# Substitutions in a nanobody designed against a DUF504 domain-containing protein

The target was a DUF504 domain-containing protein, of which the sequence used may represent a single domain.

Target sequence: METKFELIEKELIENLYFPTEQVLEELKDRTQLKAELERAQVLGNVEHAKIKIYFEDAVSKKVVDTTVWGVTDQEIILKKGVTIPIHRIYKIV

Its site centred on the strands and loops from T67 to T83, including the acidic D73 and E75, and extended to I13–F18 and nearby helical residues. The binder was a 119-residue nanobody, numbered sequentially like the target.

Starting design: QVQLVESGGGLVQAGGSLRLSCTASGRTSSIYYMAWFRQAPGKEREFLATVKWGDGKTYYMDSVKGRFTISRDKGKNTVYLQMDSLKPEDTAVYYCTAALRGGNRFGYWGQGTQVTVSS

Here is the predicted structure of the unmutated complex.
Amino acid sequence: METKFELIEKELIENLYFPTEQVLEELKDRTQLKAELERAQVLGNVEHAKIKIYFEDAVSKKVVDTTVWGVTDQEIILKKGVTIPIHRIYKIV
Amino acid sequence: QVQLVESGGGLVQAGGSLRLSCTASGRTSSIYYMAWFRQAPGKEREFLATVKWGDGKTYYMDSVKGRFTISRDKGKNTVYLQMDSLKPEDTAVYYCTAALRGGNRFGYWGQGTQVTVSS
């Protein structure tokens, strides 16, 4: 399947609206995502590695390429202090 | 709109401690997280710790976990950073910041307070 995620610059994420609905329906997928995010935080803090984060706001599916600096129970904190709610994230690579 | 004012920075010997404070004013009812970042000369600003305002849960960068403690006092609209076992590498400008509910960033920043750790 062709990618349907549009590239967005991290500075533009602050203008997005995120619905309350989870994009991953299965608990196993949400658990796996959380583990991957915590690993990405380590890589971002130690190696400053960028990753691709696939998510969906109220309008469309989007991808951002940036560094994960923090992970809370509900949000990821990206470079420059931008945040994305975890319940709107499909995957990271 | 929220205004943030830091205090508590200064000069301290390696192994010592400092406690930073940051008081929020303005439309503080929407505060969702407060956080501390720092910036050393010639380096990018980096995340240190955040506290979720409603329940007090805390999250730390690995490099400061066990040495730094973030806490908050909702009644005073104040977040604290207790810094123990300070090292010369901790020398930086420390910034208080806040994220509001409905926003997708830490959008409010204090002016910063200098912490200098001498060997």

Initially, the binder's CDR1 and CDR2 faced target T72–E75, its CDR3 met E14 and G81–T83, and its framework lay against W69. Each round altered the parent, meaning the best design so far. All structures and binding effects described here were computed, and none was measured experimentally.

## Round 1: F106L

F106, in the binder's CDR3, packed against target I77 and G81 and shared a backbone hydrogen bond with G81. Changing it to leucine was predicted to impair binding severely. The variant could not be placed reliably on the target, suggesting that a smaller aliphatic group could not replace the flat ring. The parent was retained.

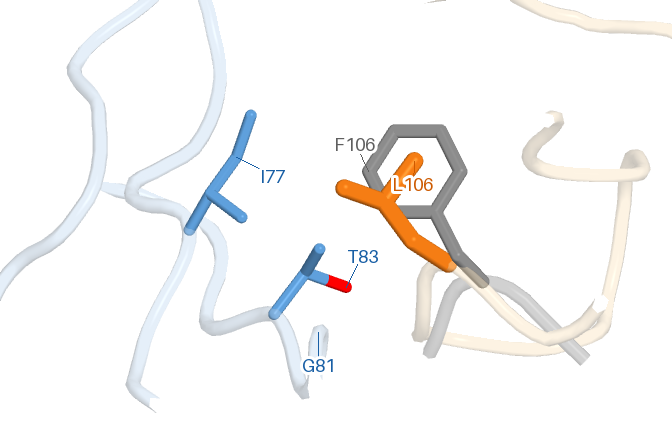
F106L beside target I77, G81 and T83, with the old side chain gray, the new one orange and target residues blue. The close-ups each come from a single predicted structure, whose polar contacts are dashed; the text goes by what most predictions agree on, which may be fewer bonds.

## Round 2: A99R

A99, also in CDR3, had no persistent contact with the target. Arginine here left predicted binding essentially unchanged, and the parent stayed. R99 formed a salt bridge with target E75, and binder D55 no longer lay near the like-charged target D73. The contacts did not explain why this brought no benefit.

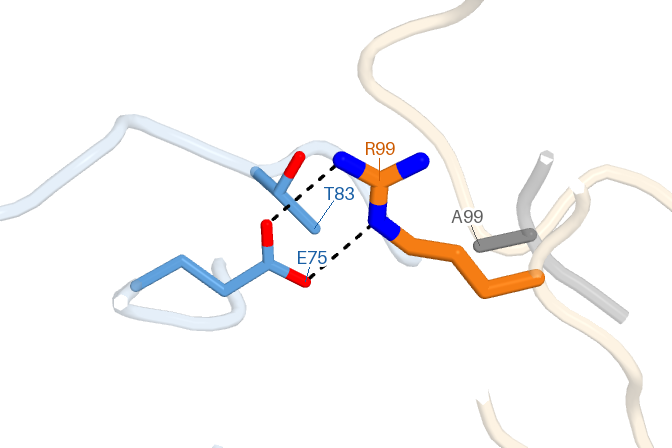
A99R with target E75 and T83.

## Round 3: A99R and R101P

A99R was next paired with proline at CDR3 position 101. Neither original residue touched the target consistently. The predicted effect was positive, and this design became the parent.

R99 bridged to target E75 and hydrogen-bonded to T83, while binder N104 gained a backbone bond with target E14. P101 made no lasting contact. Since A99R alone had been neutral, proline probably helped indirectly, perhaps by restraining the loop in a shape that suited R99 and N104.

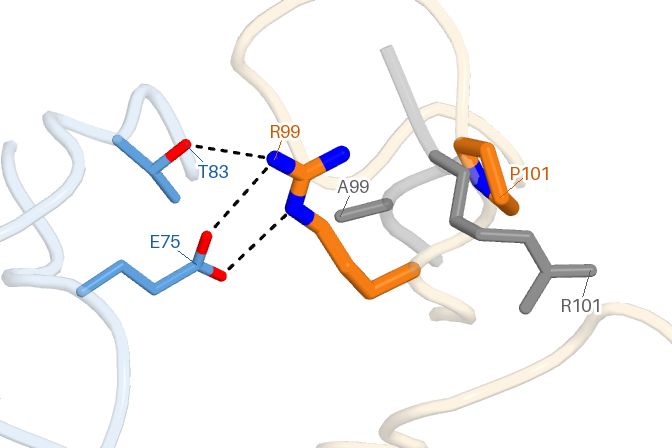
A99R and R101P near target E75 and T83.

## Round 4: Y59S, N104L and R105K

In CDR2, Y59 rested on target T72 and D73. In CDR3, N104 hydrogen-bonded to the target backbone at I13, E14, L16 and T83, and R105 formed a salt bridge with E14. The three substitutions together gave a predicted loss and were discarded.

S59 only grazed the target. L104 packed against E14, L16 and F18 but lost the bonds to the I13–L16 backbone, whereas K105 preserved the salt bridge. Positions 59 and 104 were the likelier causes, though neither was isolated.

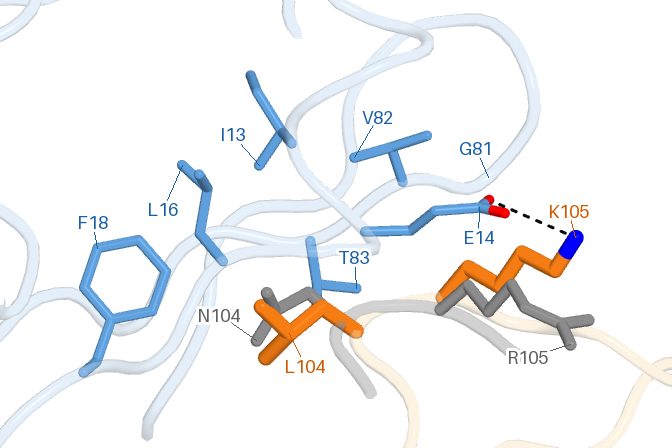
N104L and R105K among target I13, E14, L16, F18 and T83.

## Round 5: F106W

The binder's F106, now packed against target I77, G81 and T83, was enlarged to tryptophan. The variant was expected to be a much weaker binder and was rejected. W106 still reached I77 and G81 but lost T83, and binder N104 lost its backbone-to-backbone bond with target E14. Taken with F106L, this suggested a space closely fitted to phenylalanine.

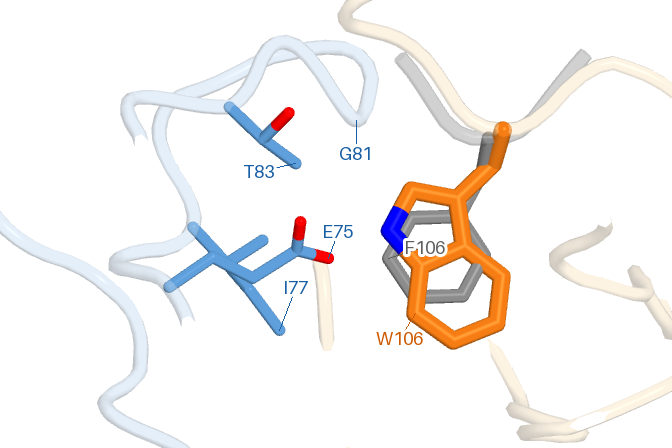
F106W beside target I77, G81 and T83.

## Round 6: Y33F and N104V

Y33, in CDR1, hydrogen-bonded to target T72 and D73, while binder N104 held the target's I13–L16 backbone. The predicted effect of replacing both was negative, so the parent stood. F33 merely packed on T72, and V104 kept its packing against E14 and F18 without bonding to that backbone stretch. Removing the hydroxyl, the amide or both probably accounted for the loss.

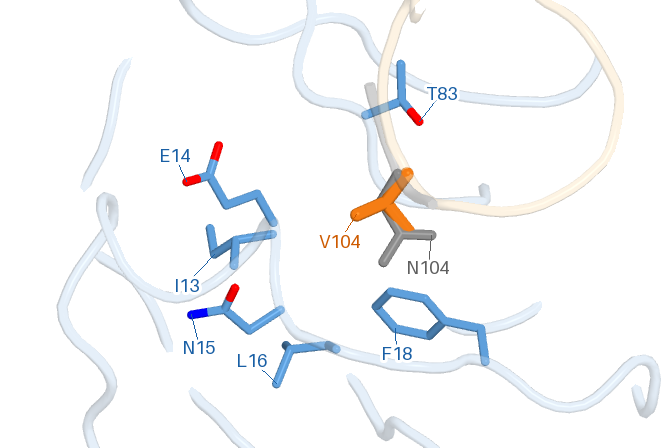
N104V with target I13–L16, F18 and T83.

## Round 7: T50S, Y59E and R99A

In CDR2, T50 brushed target T72 and I77, and Y59 lay on T72 and D73; in CDR3, R99 engaged E75 and T83. A large predicted loss followed their replacement, and none of the substitutions was kept. No dependable binding arrangement emerged. Adding a carboxylate and removing an arginine near acidic target residues may both have contributed.

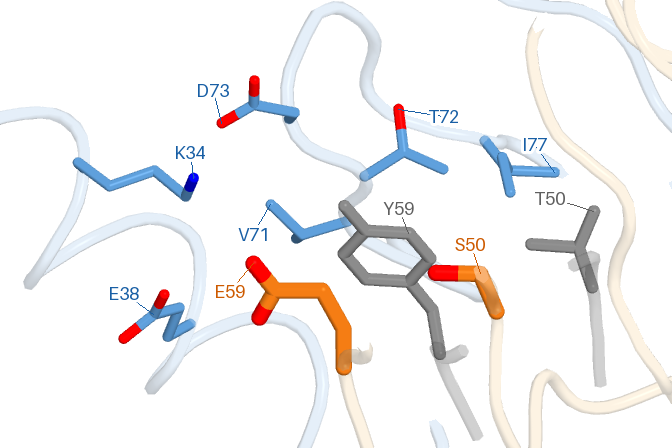
Y59E and T50S near target E38, T72, D73 and I77.

## Round 8: Y33G, Y59V and G103R

Binder Y33 and Y59 both contacted target T72 and D73, whereas G103, in CDR3, scarcely reached E14. The combination had a neutral predicted effect and did not displace the parent. G33 lost steady contact, V59 packed on target V71 and T72, and R103 formed a salt bridge with E14. The new charge pair may have offset the loss of the tyrosines.

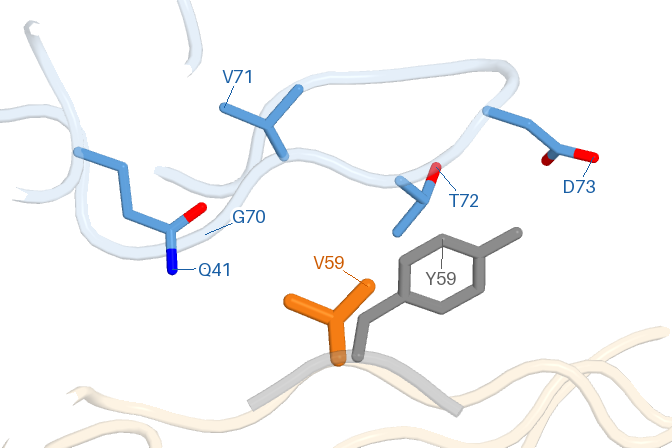
Y59V beside target V71, T72 and D73.

## Round 9: Y33R

Binder Y33, hydrogen-bonded to target T72 and D73, was changed to arginine alone. This was predicted to improve binding and was carried forward. R33 formed a salt bridge with D73 and a hydrogen bond with Q74, and binder Y32 also bonded to Q74. A long cationic side chain apparently complemented this acidic loop, although framework packing shifted too.

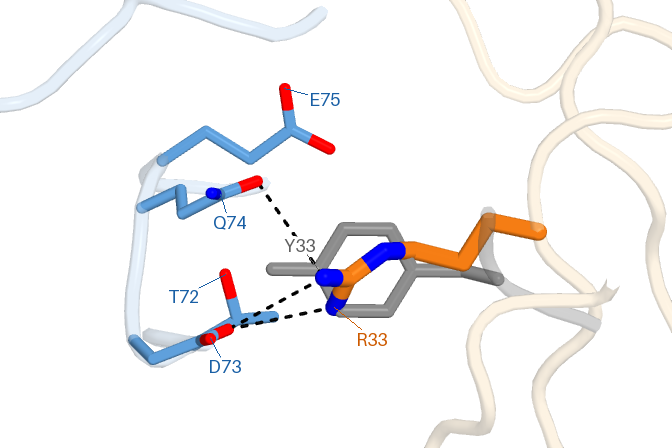
Y33R facing target T72, D73, Q74 and E75.

## Round 10: R33H

Histidine then replaced the binder's R33, the partner of target D73 and Q74. The result was a predicted loss, and arginine stayed. H33 made only marginal contact with T72, and binder Y32 released Q74. Shorter and mostly uncharged at neutral pH, histidine probably could not reproduce the salt bridge.

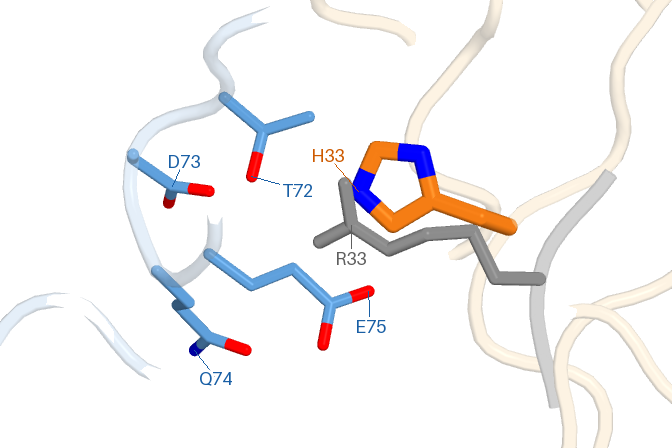
R33H facing target T72, D73, Q74 and E75.

## Round 11: R105K

Binder R105 paired with target E14, packed on V82 and hydrogen-bonded to the K80 backbone. Lysine made no appreciable difference to predicted binding, so the parent remained. K105 kept only the packing and salt bridge with E14, implying that the other contacts were dispensable.

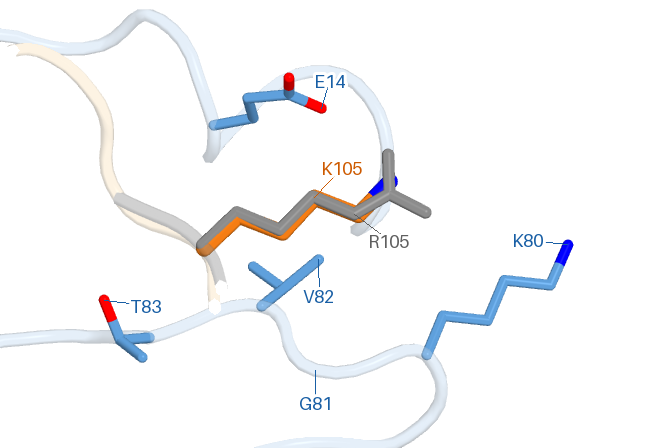
R105K with target E14, K80 and V82.

## Round 12: Y59L

In this parent, binder Y59 hydrogen-bonded to target E38 as well as covering T72 and D73. Leucine was predicted to impair binding greatly and was not adopted. L59 packed against G70, V71 and T72 instead, and binder Y32 and R33 both lost their bonds to target Q74. Without tyrosine's reach and hydroxyl, the binder seemingly settled less favorably on the loop.

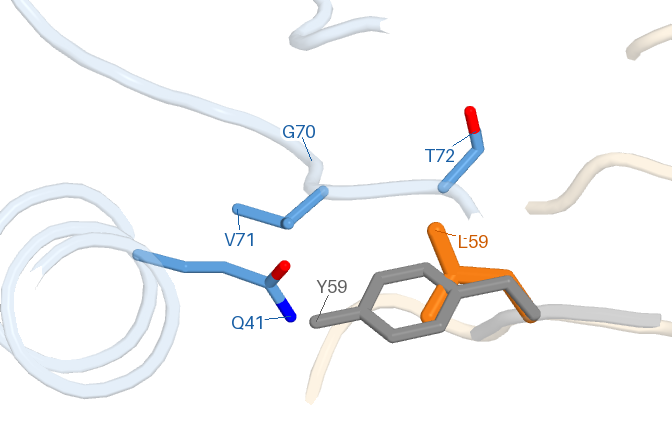
Y59L near target G70, V71 and T72, with the old binder superimposed on the new pose.

## Round 13: R99L

Binder R99, which engaged target E75 and T83, was changed to leucine. The predicted effect was negative, leaving the parent in place. L99 hardly reached E75, although binder R33 gained a salt bridge to it. Arginine's polar contacts thus seemed valuable in the proline-containing loop, despite its neutrality in round 2.

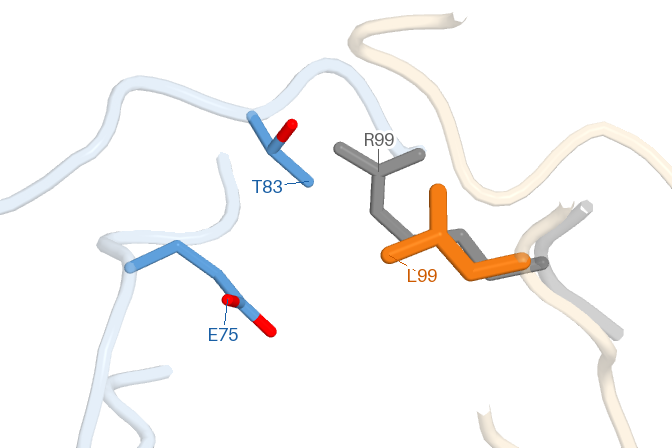
R99L with target E75 and T83.

## Round 14: Y59N

Asparagine was tried in place of binder Y59, which contacted target E38, T72 and D73. This variant was expected to be a weaker binder and was set aside. N59 retained only the T72 packing, and a new salt bridge from binder K52 to target D73 did not compensate. A short polar group apparently could not span the same surface.

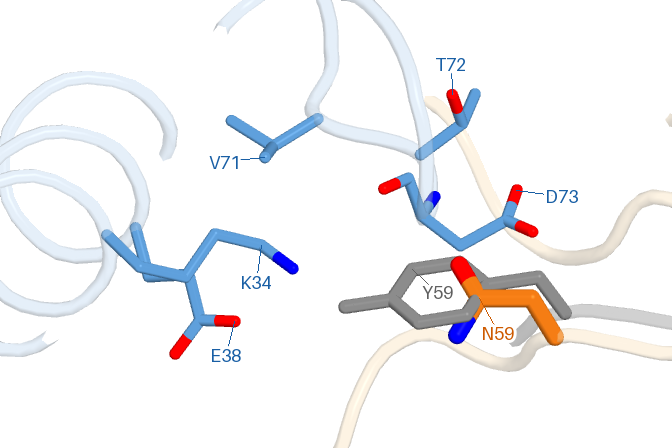
Y59N near target E38, T72 and D73.

## Round 15: Y32F, Y59R and R99K

Binder Y32, in CDR1, hydrogen-bonded to target Q74; Y59 contacted E38, T72 and D73; and R99 held E75 and T83. Substituting all three produced a large predicted loss, and the parent was kept.

F32 could no longer bond to Q74. R59 formed a salt bridge with E38 but approached the positively charged target K34, while K99 kept the E75 bridge without the T83 hydrogen bond. Repulsion and lost hydrogen bonds were both plausible causes.

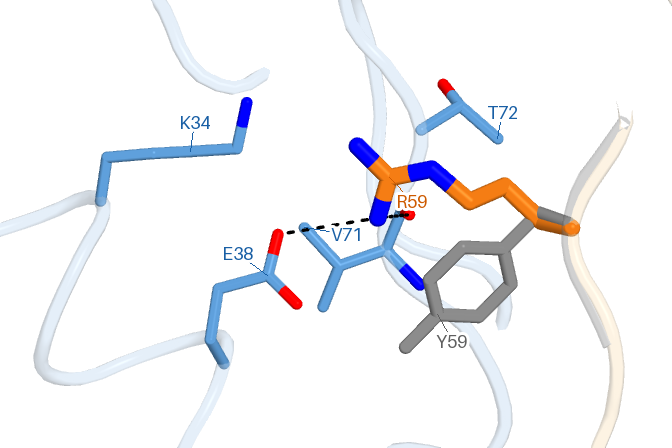
Y59R near target K34, E38, V71 and T72, with the old binder overlaid on the new pose.

## Round 16: R33K, T50Y and G103S

Binder R33 engaged target D73 and Q74, T50 packed on T72, and G103 only skimmed E14. Together these substitutions gave a predicted gain and were adopted.

K33 formed a salt bridge with E75, while Y50 covered T72 and hydrogen-bonded to D73, keeping both acids partnered. S103 hydrogen-bonded to E14, and binder framework residues K43 and E44 gained contacts around target N45. Broader polar coverage probably helped, but no single substitution could be credited.

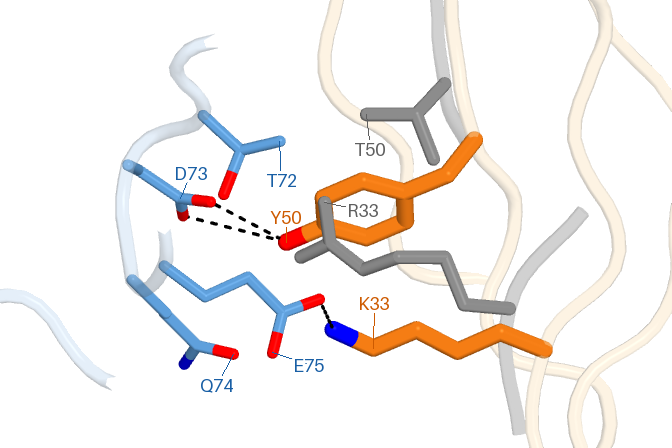
R33K and T50Y facing target T72, D73, Q74 and E75.

## The resulting design

The round 16 design was the best overall. It differed from the start by Y33K, T50Y, A99R, R101P and G103S, and was expected to be a much stronger binder.

Final design: QVQLVESGGGLVQAGGSLRLSCTASGRTSSIYKMAWFRQAPGKEREFLAYVKWGDGKTYYMDSVKGRFTISRDKGKNTVYLQMDSLKPEDTAVYYCTARLPGSNRFGYWGQGTQVTVSS

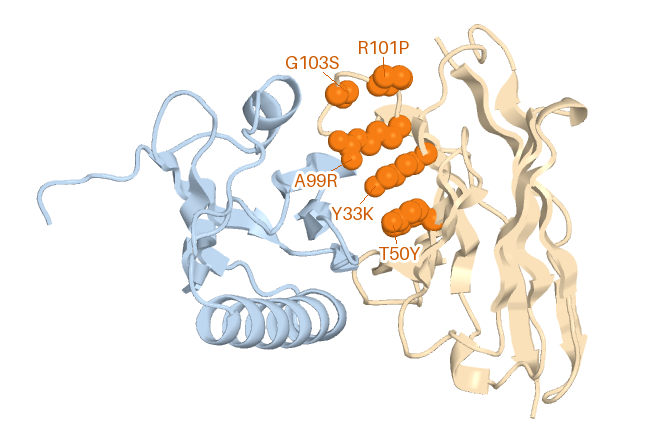
The final complex, with the target pale blue, the binder pale orange and side chains differing from the start as orange spheres.

## What the target wanted from a binder

The predictions favored long cationic side chains facing target D73 and E75: arginine or lysine at binder position 33, and arginine at 99, accompanied by proline at 101. Target T72 and D73 suited tyrosines, which offer both a packing surface and a hydroxyl, at 59 and possibly 50. Target E14 accepted arginine or lysine at 105, with serine at 103 as a possible additional partner.

Phenylalanine was preferred at binder position 106, against target I77, G81 and T83. Asparagine appeared to suit 104 by bonding to the target's I13–L16 backbone, although it was never replaced alone. The unaltered framework residues F37, E44 and F47 completed the interface around target N45, W69 and I77.

The predictions argued against leucine or tryptophan at 106, histidine at 33, leucine at 99, and leucine or asparagine at 59. More tentatively, from combined substitutions, they also disfavored hydrophobic residues at 104 and either charge at 59.